The target is a bacterial DNA-binding transcriptional regulator of the MarR family: MLRPYDLGATQWYVLHHLAQDGPIPQRDLVRVLEVERATLSAVVAVLVRKGLVEQVPDGIDQRQKRLRMSKAGLKLWNALPDLAAIHRVAFAGMDKAAVAAAIDILKTATERLEKFSEGK

The starting minibinder is: MSEELKKYASRLKNFFKSIIKKSKLSKKEKKKLEKAADKVEKFAKDPEASAFYAYELMFAFEEAAKKTKDPSFGYAFIAALSLHLFALSEYENS

Predicted structure:
Amino acid sequence: MLRPYDLGATQWYVLHHLAQDGPIPQRDLVRVLEVERATLSAVVAVLVRKGLVEQVPDGIDQRQKRLRMSKAGLKLWNALPDLAAIHRVAFAGMDKAAVAAAIDILKTATERLEKFSEGK
Amino acid sequence: MSEELKKYASRLKNFFKSIIKKSKLSKKEKKKLEKAADKVEKFAKDPEASAFYAYELMFAFEEAAKKTKDPSFGYAFIAALSLHLFALSEYENS
Repeated sequence: MLRPYDLGATQWYVLHHLAQDGPIPQRDLVRVLEVERATLSAVVAVLVRKGLVEQVPDGIDQRQKRLRMSKAGLKLWNALPDLAAIHRVAFAGMDKAAVAAAIDILKTATERLEKFSEGK
Repeated sequence: MSEELKKYASRLKNFFKSIIKKSKLSKKEKKKLEKAADKVEKFAKDPEASAFYAYELMFAFEEAAKKTKDPSFGYAFIAALSLHLFALSEYENS
């Protein structure tokens, strides 16, 4: 198993939006995420099957469905690593220019490894 | 949103796929790992998402290195780490 959470990329975006902004009509989420309606519908079906999202009819327009995070979905979302907080702790008090230089060193090392791998 | 991050993610995706293709992983394992590599480019317009998928890819490459004993997955790990930190830096500055 390569990942503890087994989330597809579009699944992650759906959960991210629902965590930040709460329940939303599915039609509006198509617009916000800039995905095709069929693509979002397939992703939502997977999330509902996993028990992470709930899909309920819109009271005004029965063809439109409203999405919300389930209890299990919120629990999974809150268990994901807070990478920004880890980054802030790891580099707390460091000069931003020094952190940027360290990133550039890693990008340079990466470029050297790319060339080495291509050159054999 | 940084065009530099998008270009870097795209370049690294190709590097990851080259390493995966040449490896001794099974066909099923290669396909799964290649799909993971695609996500870092696909979501490069969102630095937080890119950082998350680069982070997940780091662990996948570490596991592949242990399984195959192939040092190329160590190179892929370093590349994924560089993308992870670059994407986080873009996110923190947005």

The site is mostly helical. Binder helix 3 and the preceding loop meet the target's Trp12, Tyr13, His16 and Leu83, while helices 1 and 4 cover a target stretch from Ile103 to Phe116. All structures and outcomes here come from computation, with nothing measured. Each round makes swaps in the best design so far, the template.

## Round 1: position 52

Should p.Phe52Tyr be carried forward?

Prediction: Optional; binding seems unaffected, so the template stays. Tyrosine keeps the ring's contacts with target Trp12 and Leu83, trading Leu80 for Leu2. The extra hydroxyl appears tolerated.

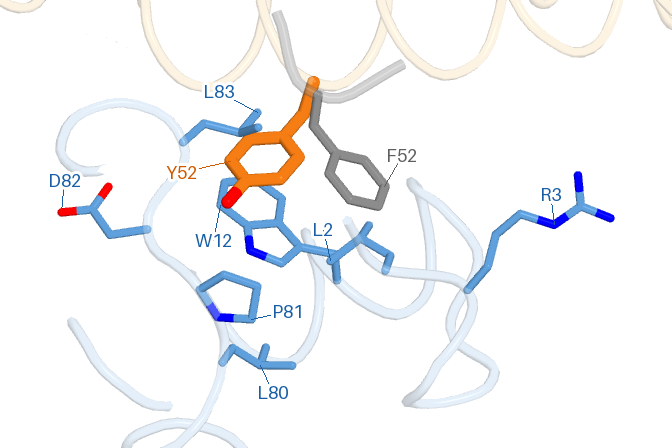
p.Phe52Tyr near target Leu2, Trp12, Leu80 and Leu83, with the old side chain gray, the new one orange and the target blue. Throughout, dashed lines are the polar contacts of just the one model drawn; the text goes by what most predictions agree on, which may be fewer bonds.

## Round 2: positions 46 and 55

Does p.Asp46Asn/p.Tyr55Asp improve on the template?

Prediction: No, roughly equal. Asn46 still touches target Tyr13 but loses aspartate's hydrogen bond. Asp55 contacts target Met1 instead of Pro81 and Leu83. Neither is kept.

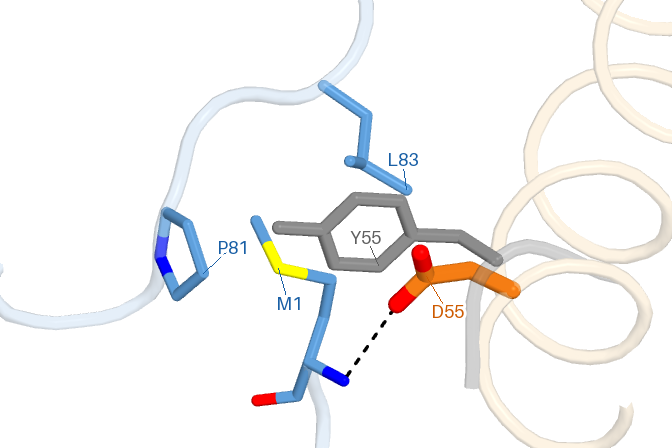
p.Tyr55Asp with target Met1, Pro81 and Leu83.

## Round 3: positions 53 and 85

How does p.Tyr53Ile/p.Leu85Val affect binding?

Prediction: It increases, making this the template. Ile53 grazes target Ala9 where tyrosine grazed Leu7 and Gly8. Val85 only brushes target Phe91 and Ile103, against which leucine packed. Elsewhere, binder Glu4 gains a salt bridge to target Lys107, and binder Phe86 reaches Ile103. Smaller side chains may let the helices settle differently, but neither swap can be credited alone.

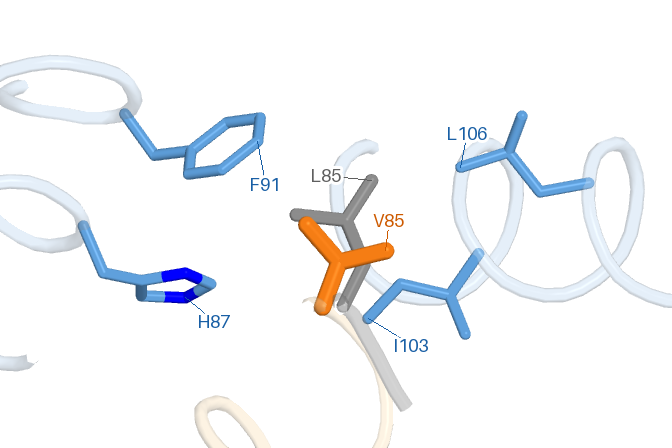
p.Leu85Val with target His87, Phe91, Ile103 and Leu106.

## Round 4: positions 53 and 88

Is p.Ile53Met/p.Leu88Val a better binder than the template?

Prediction: No, a poorer one. Met53 sits more firmly against target Ala9, but Val88 keeps only His87 of leucine's partners, losing target Leu83 and Ala84. That lost nonpolar packing may be the cost.

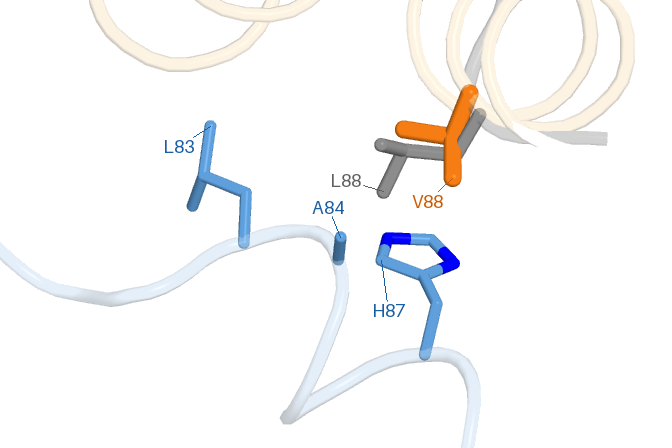
p.Leu88Val with target Leu83, Ala84 and His87.

## Round 5: positions 46, 52 and 86

Should p.Asp46Ser/p.Phe52Leu/p.Phe86Leu go forward?

Prediction: No; it seems to undermine binding. In the template, Asp46 hydrogen-bonds to target Tyr13, Phe52 meets Trp12 and Leu83, and Phe86 meets Ile103 and Lys107. All three side chains shrink, and the variant has no reliable modelled placement to show which matters.

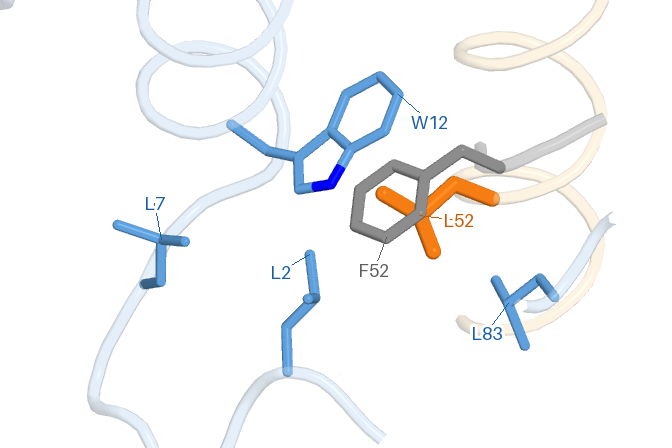
p.Phe52Leu with target Leu2, Leu7, Trp12 and Leu83.

## Round 6: positions 53 and 55

Is p.Ile53Val/p.Tyr55Gln an improvement?

Prediction: No, about level, and the template stands. Valine skims target Ala9 just as isoleucine does, while Gln55 loosens tyrosine's contact with target Leu83. The ring at 55 seems dispensable.

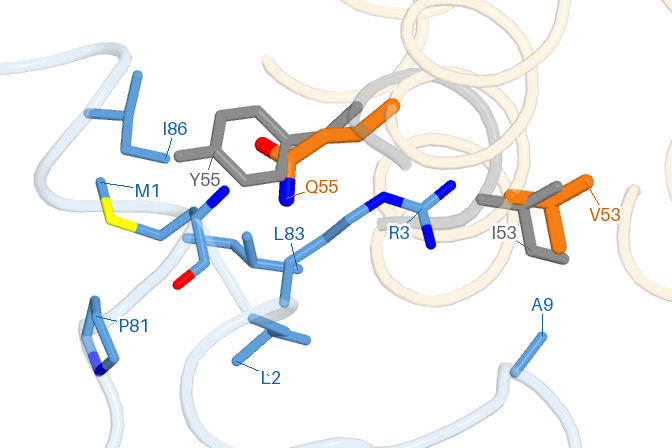
p.Ile53Val/p.Tyr55Gln with target Ala9 and Leu83.

## Round 7: positions 46 and 89

What does p.Asp46His/p.Ser89Ala do to binding?

Prediction: It is essentially unchanged, so neither swap stays. His46 preserves the hydrogen bond and packing with target Tyr13, suggesting that a negative charge is unnecessary here. Ala89, like serine, hardly reaches target His87 and Ile103.

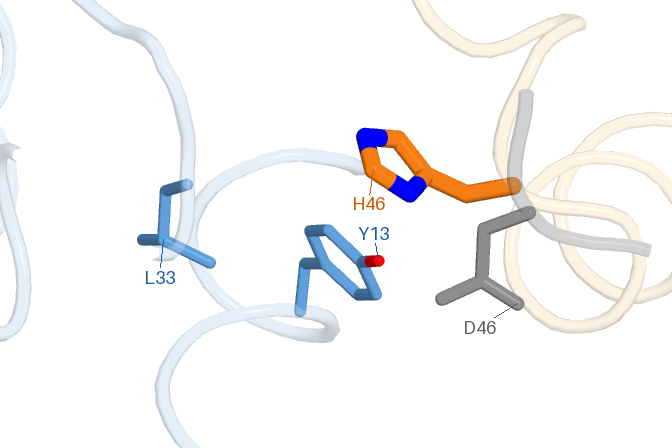
p.Asp46His with target Tyr13 and Leu33.

## Round 8: positions 8, 43 and 79

Does p.Tyr8Gln/p.Phe43Met/p.Ala79Ser bind better than the template?

Prediction: No, far worse. The swaps remove the Tyr8 ring from target Lys107 and the Phe43 ring from target Tyr13, and add a hydroxyl where Ala79 grazes target Thr110. Any could contribute; the new arrangement is too uncertain to tell.

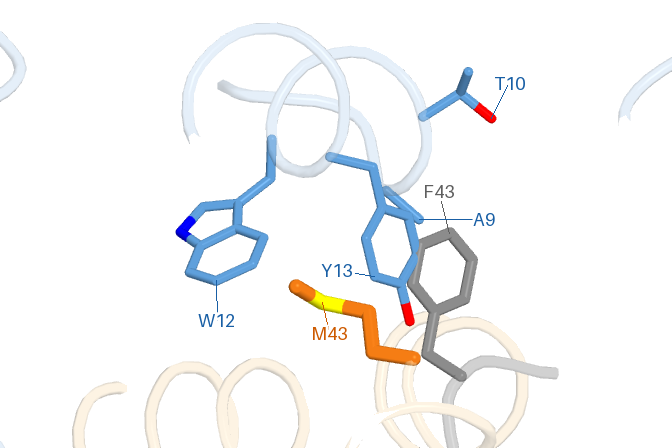
p.Phe43Met with target Ala9, Thr10, Trp12 and Tyr13.

## Round 9: position 12

Should p.Leu12Phe be adopted?

Prediction: No; it seems to undermine binding severely. Binder Leu12 only brushes target Thr110 and Glu114, and with phenylalanine no dependable complex emerges. The larger ring may crowd the interface or disturb the binder's own helix packing.

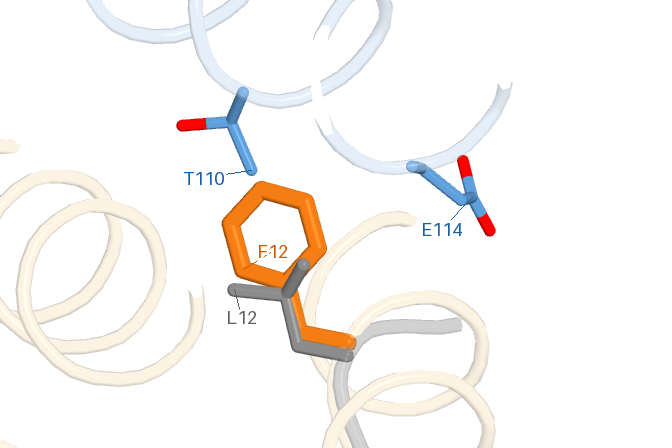
p.Leu12Phe with target Thr110 and Glu114.

## Round 10: positions 48 and 88

Does p.Glu48Lys/p.Leu88Phe improve on the template?

Prediction: No, a step backward. Lys48 gives up glutamate's hydrogen bond to target His16 and just grazes Trp12. Phe88 keeps leucine's partners, target Leu83, Ala84 and His87, but binder Glu92 loses its salt bridge to target Arg88. Either swap could be responsible.

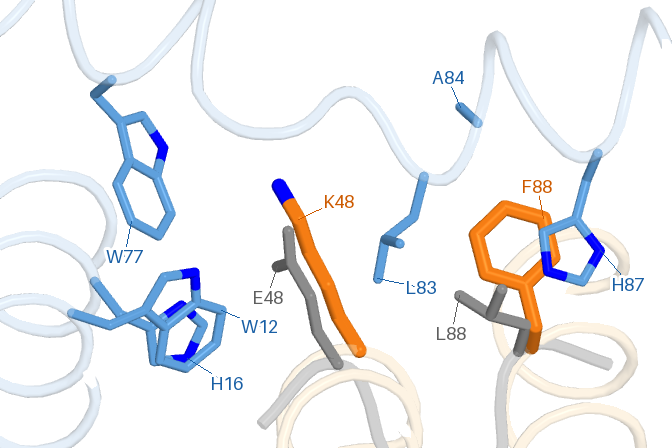
p.Glu48Lys/p.Leu88Phe with target Trp12, His16, Leu83, Ala84 and His87.

## Round 11: position 89

How does p.Ser89Asn change binding?

Prediction: It increases, and Asn89 joins the template. Serine scarcely reaches target His87 and Ile103, whereas asparagine rests against Ile103. Added reach probably helps, consistent with the small alanine in round 7 bringing no gain.

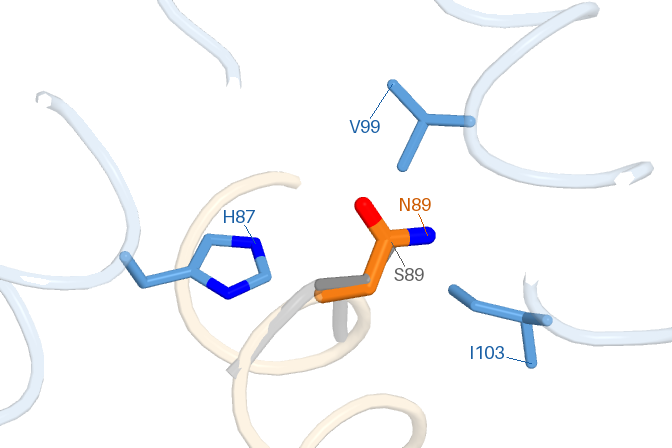
p.Ser89Asn with target His87, Val99 and Ile103.

## Round 12: positions 15, 82 and 92

Is p.Phe15Arg/p.Ser82Gly/p.Glu92Asp the better binder?

Prediction: No, it is much poorer, with no trustworthy placement. In the template, Phe15 lies against target Glu114 and Ser117, Ser82 touches Leu106 and hydrogen-bonds to Thr110, and Glu92 pairs with Arg88. Glycine removes the hydroxyl and may destabilize the helix, though all three swaps are suspects.

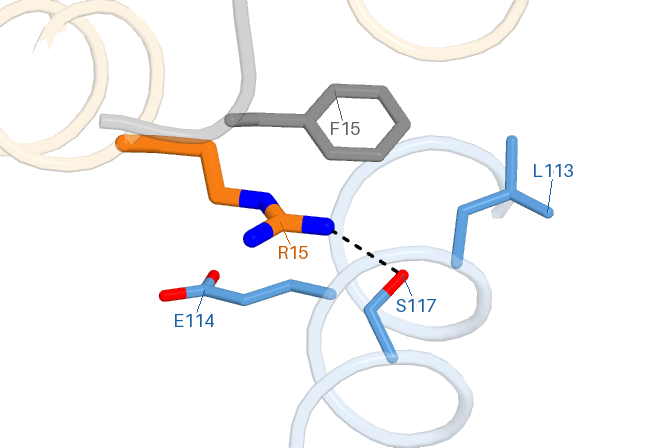
p.Phe15Arg with target Leu113, Glu114 and Ser117.

## Round 13: position 52

Should p.Phe52Ile go forward?

Prediction: No; it seems to weaken binding. Isoleucine holds target Trp12 but loses Leu83, and binder Val85 slips off target Phe91. An aromatic ring, like the tyrosine of round 1, seems better shaped to span Trp12 and Leu83.

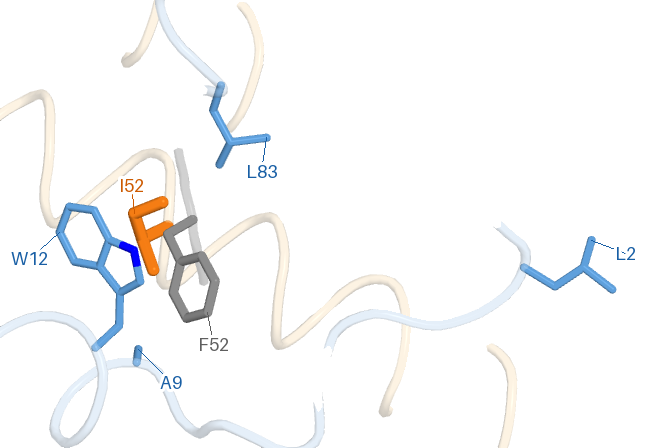
p.Phe52Ile with target Trp12 and Leu83.

## Round 14: position 48

Is p.Glu48Arg an improvement on the template?

Prediction: No, a setback. Arginine keeps target Trp12 but loses glutamate's packing and hydrogen bond with His16. Together with round 10, this suggests that a long, positive side chain suits this spot poorly.

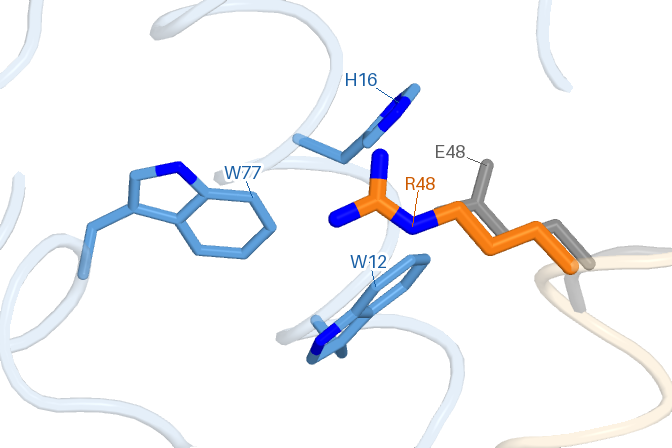
p.Glu48Arg with target Trp12, His16 and Trp77.

## Round 15: position 56

What effect does p.Glu56Leu have on binding?

Prediction: Little or none, so Glu56 stays. Leucine keeps target Leu2 and adds Ala9, but binder Ile53 loses Ala9. One contact may simply replace the other.

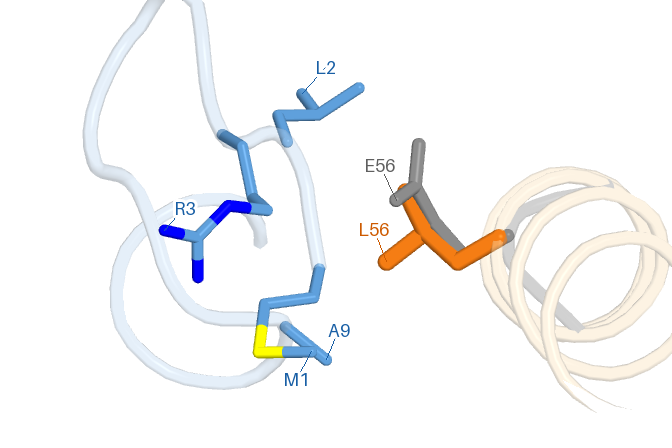
p.Glu56Leu with target Leu2 and Ala9.

## Round 16: positions 52 and 84

Does p.Phe52Tyr/p.His84Tyr outdo the template?

Prediction: No, it binds more poorly. Tyr84 touches target Leu83 as histidine does, while Tyr52 keeps Trp12 but loses Leu83. Tyr52 retained that contact in round 1, so its fit may depend on its neighbours.

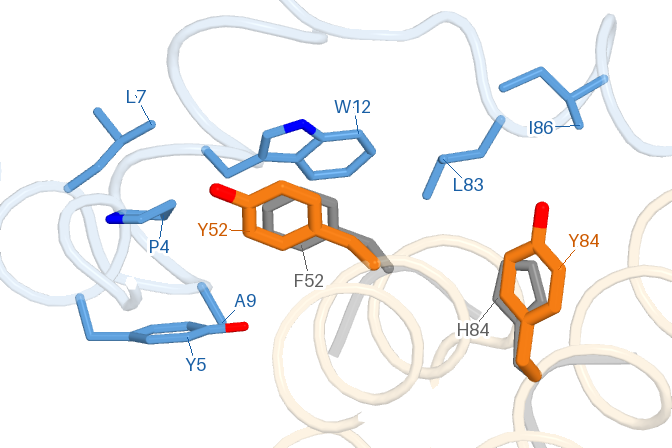
p.Phe52Tyr/p.His84Tyr with target Trp12 and Leu83.

## Round 17: positions 46, 55 and 84

Should p.Asp46Leu/p.Tyr55Asp/p.His84Tyr be carried forward?

Prediction: Yes; it seems to boost binding greatly, and becomes the template. Leu46 trades the hydrogen bond to target Tyr13 for packing against Trp12, Tyr13 and His16, a ring-rich patch suited to a nonpolar side chain. Asp55 leaves target Pro81 and Leu83 to hydrogen-bond with the Met1 backbone, and Tyr84 also shifts from Leu83 to Met1.

Binder Lys39 and Lys45 gain hydrogen bonds to target Thr10 and the Val32 backbone, while binder Glu48 loses its bond to His16 and Glu92 its salt bridge to Arg88. Leu46 is a tempting explanation, since the other two swaps appeared earlier in pairs that brought no gain, but it is never tested alone.

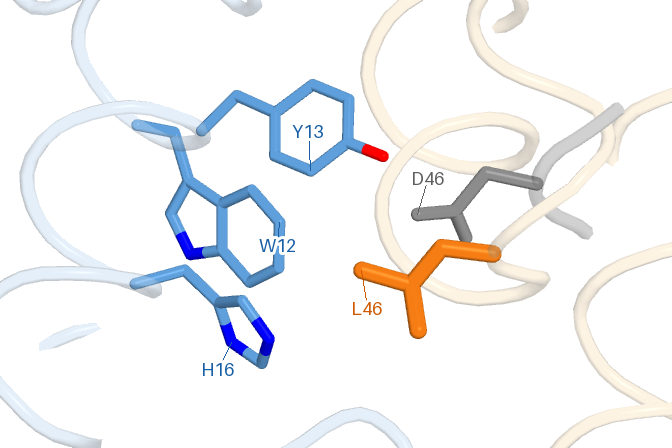
p.Asp46Leu with target Trp12, Tyr13 and His16.

## What the target wants

The best design carries p.Asp46Leu/p.Tyr53Ile/p.Tyr55Asp/p.His84Tyr/p.Leu85Val/p.Ser89Asn and is predicted to bind far better than the start, with a confidently modelled interface.

Its sequence is: MSEELKKYASRLKNFFKSIIKKSKLSKKEKKKLEKAADKVEKFAKLPEASAFIADELMFAFEEAAKKTKDPSFGYAFIAALSLYVFALNEYENS

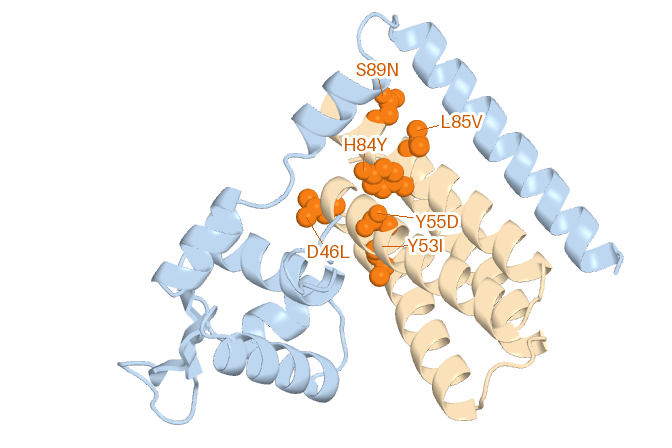
The whole final complex, with the target pale blue, the binder pale orange and side chains that differ from the start as orange spheres.

The predictions favor nonpolar cover for target Trp12, Tyr13, His16 and Leu83, supplied by binder Phe43, Leu46, Phe52 and Leu88. They prefer glutamate to arginine at 48, although its hydrogen bond to His16 appears expendable. Asp55 and Tyr84 meet target Met1, but are supported only in combination with Leu46, and Ile53 and Val85 only as a pair.

Along binder helix 4, the predictions favor Asn89, which touches target Ile103 and, in the final model, hydrogen-bonds to His87. They also support retaining binder Phe86 and Tyr8 against target Lys107, Phe15 against Glu114, and Ser82 bonded to Thr110, though these were changed only in groups.

The clearest predicted liabilities are phenylalanine at binder position 12, arginine at 48 and isoleucine at 52. Lysine at 48, valine or phenylalanine at 88, and Tyr52 alongside Tyr84 also warrant caution.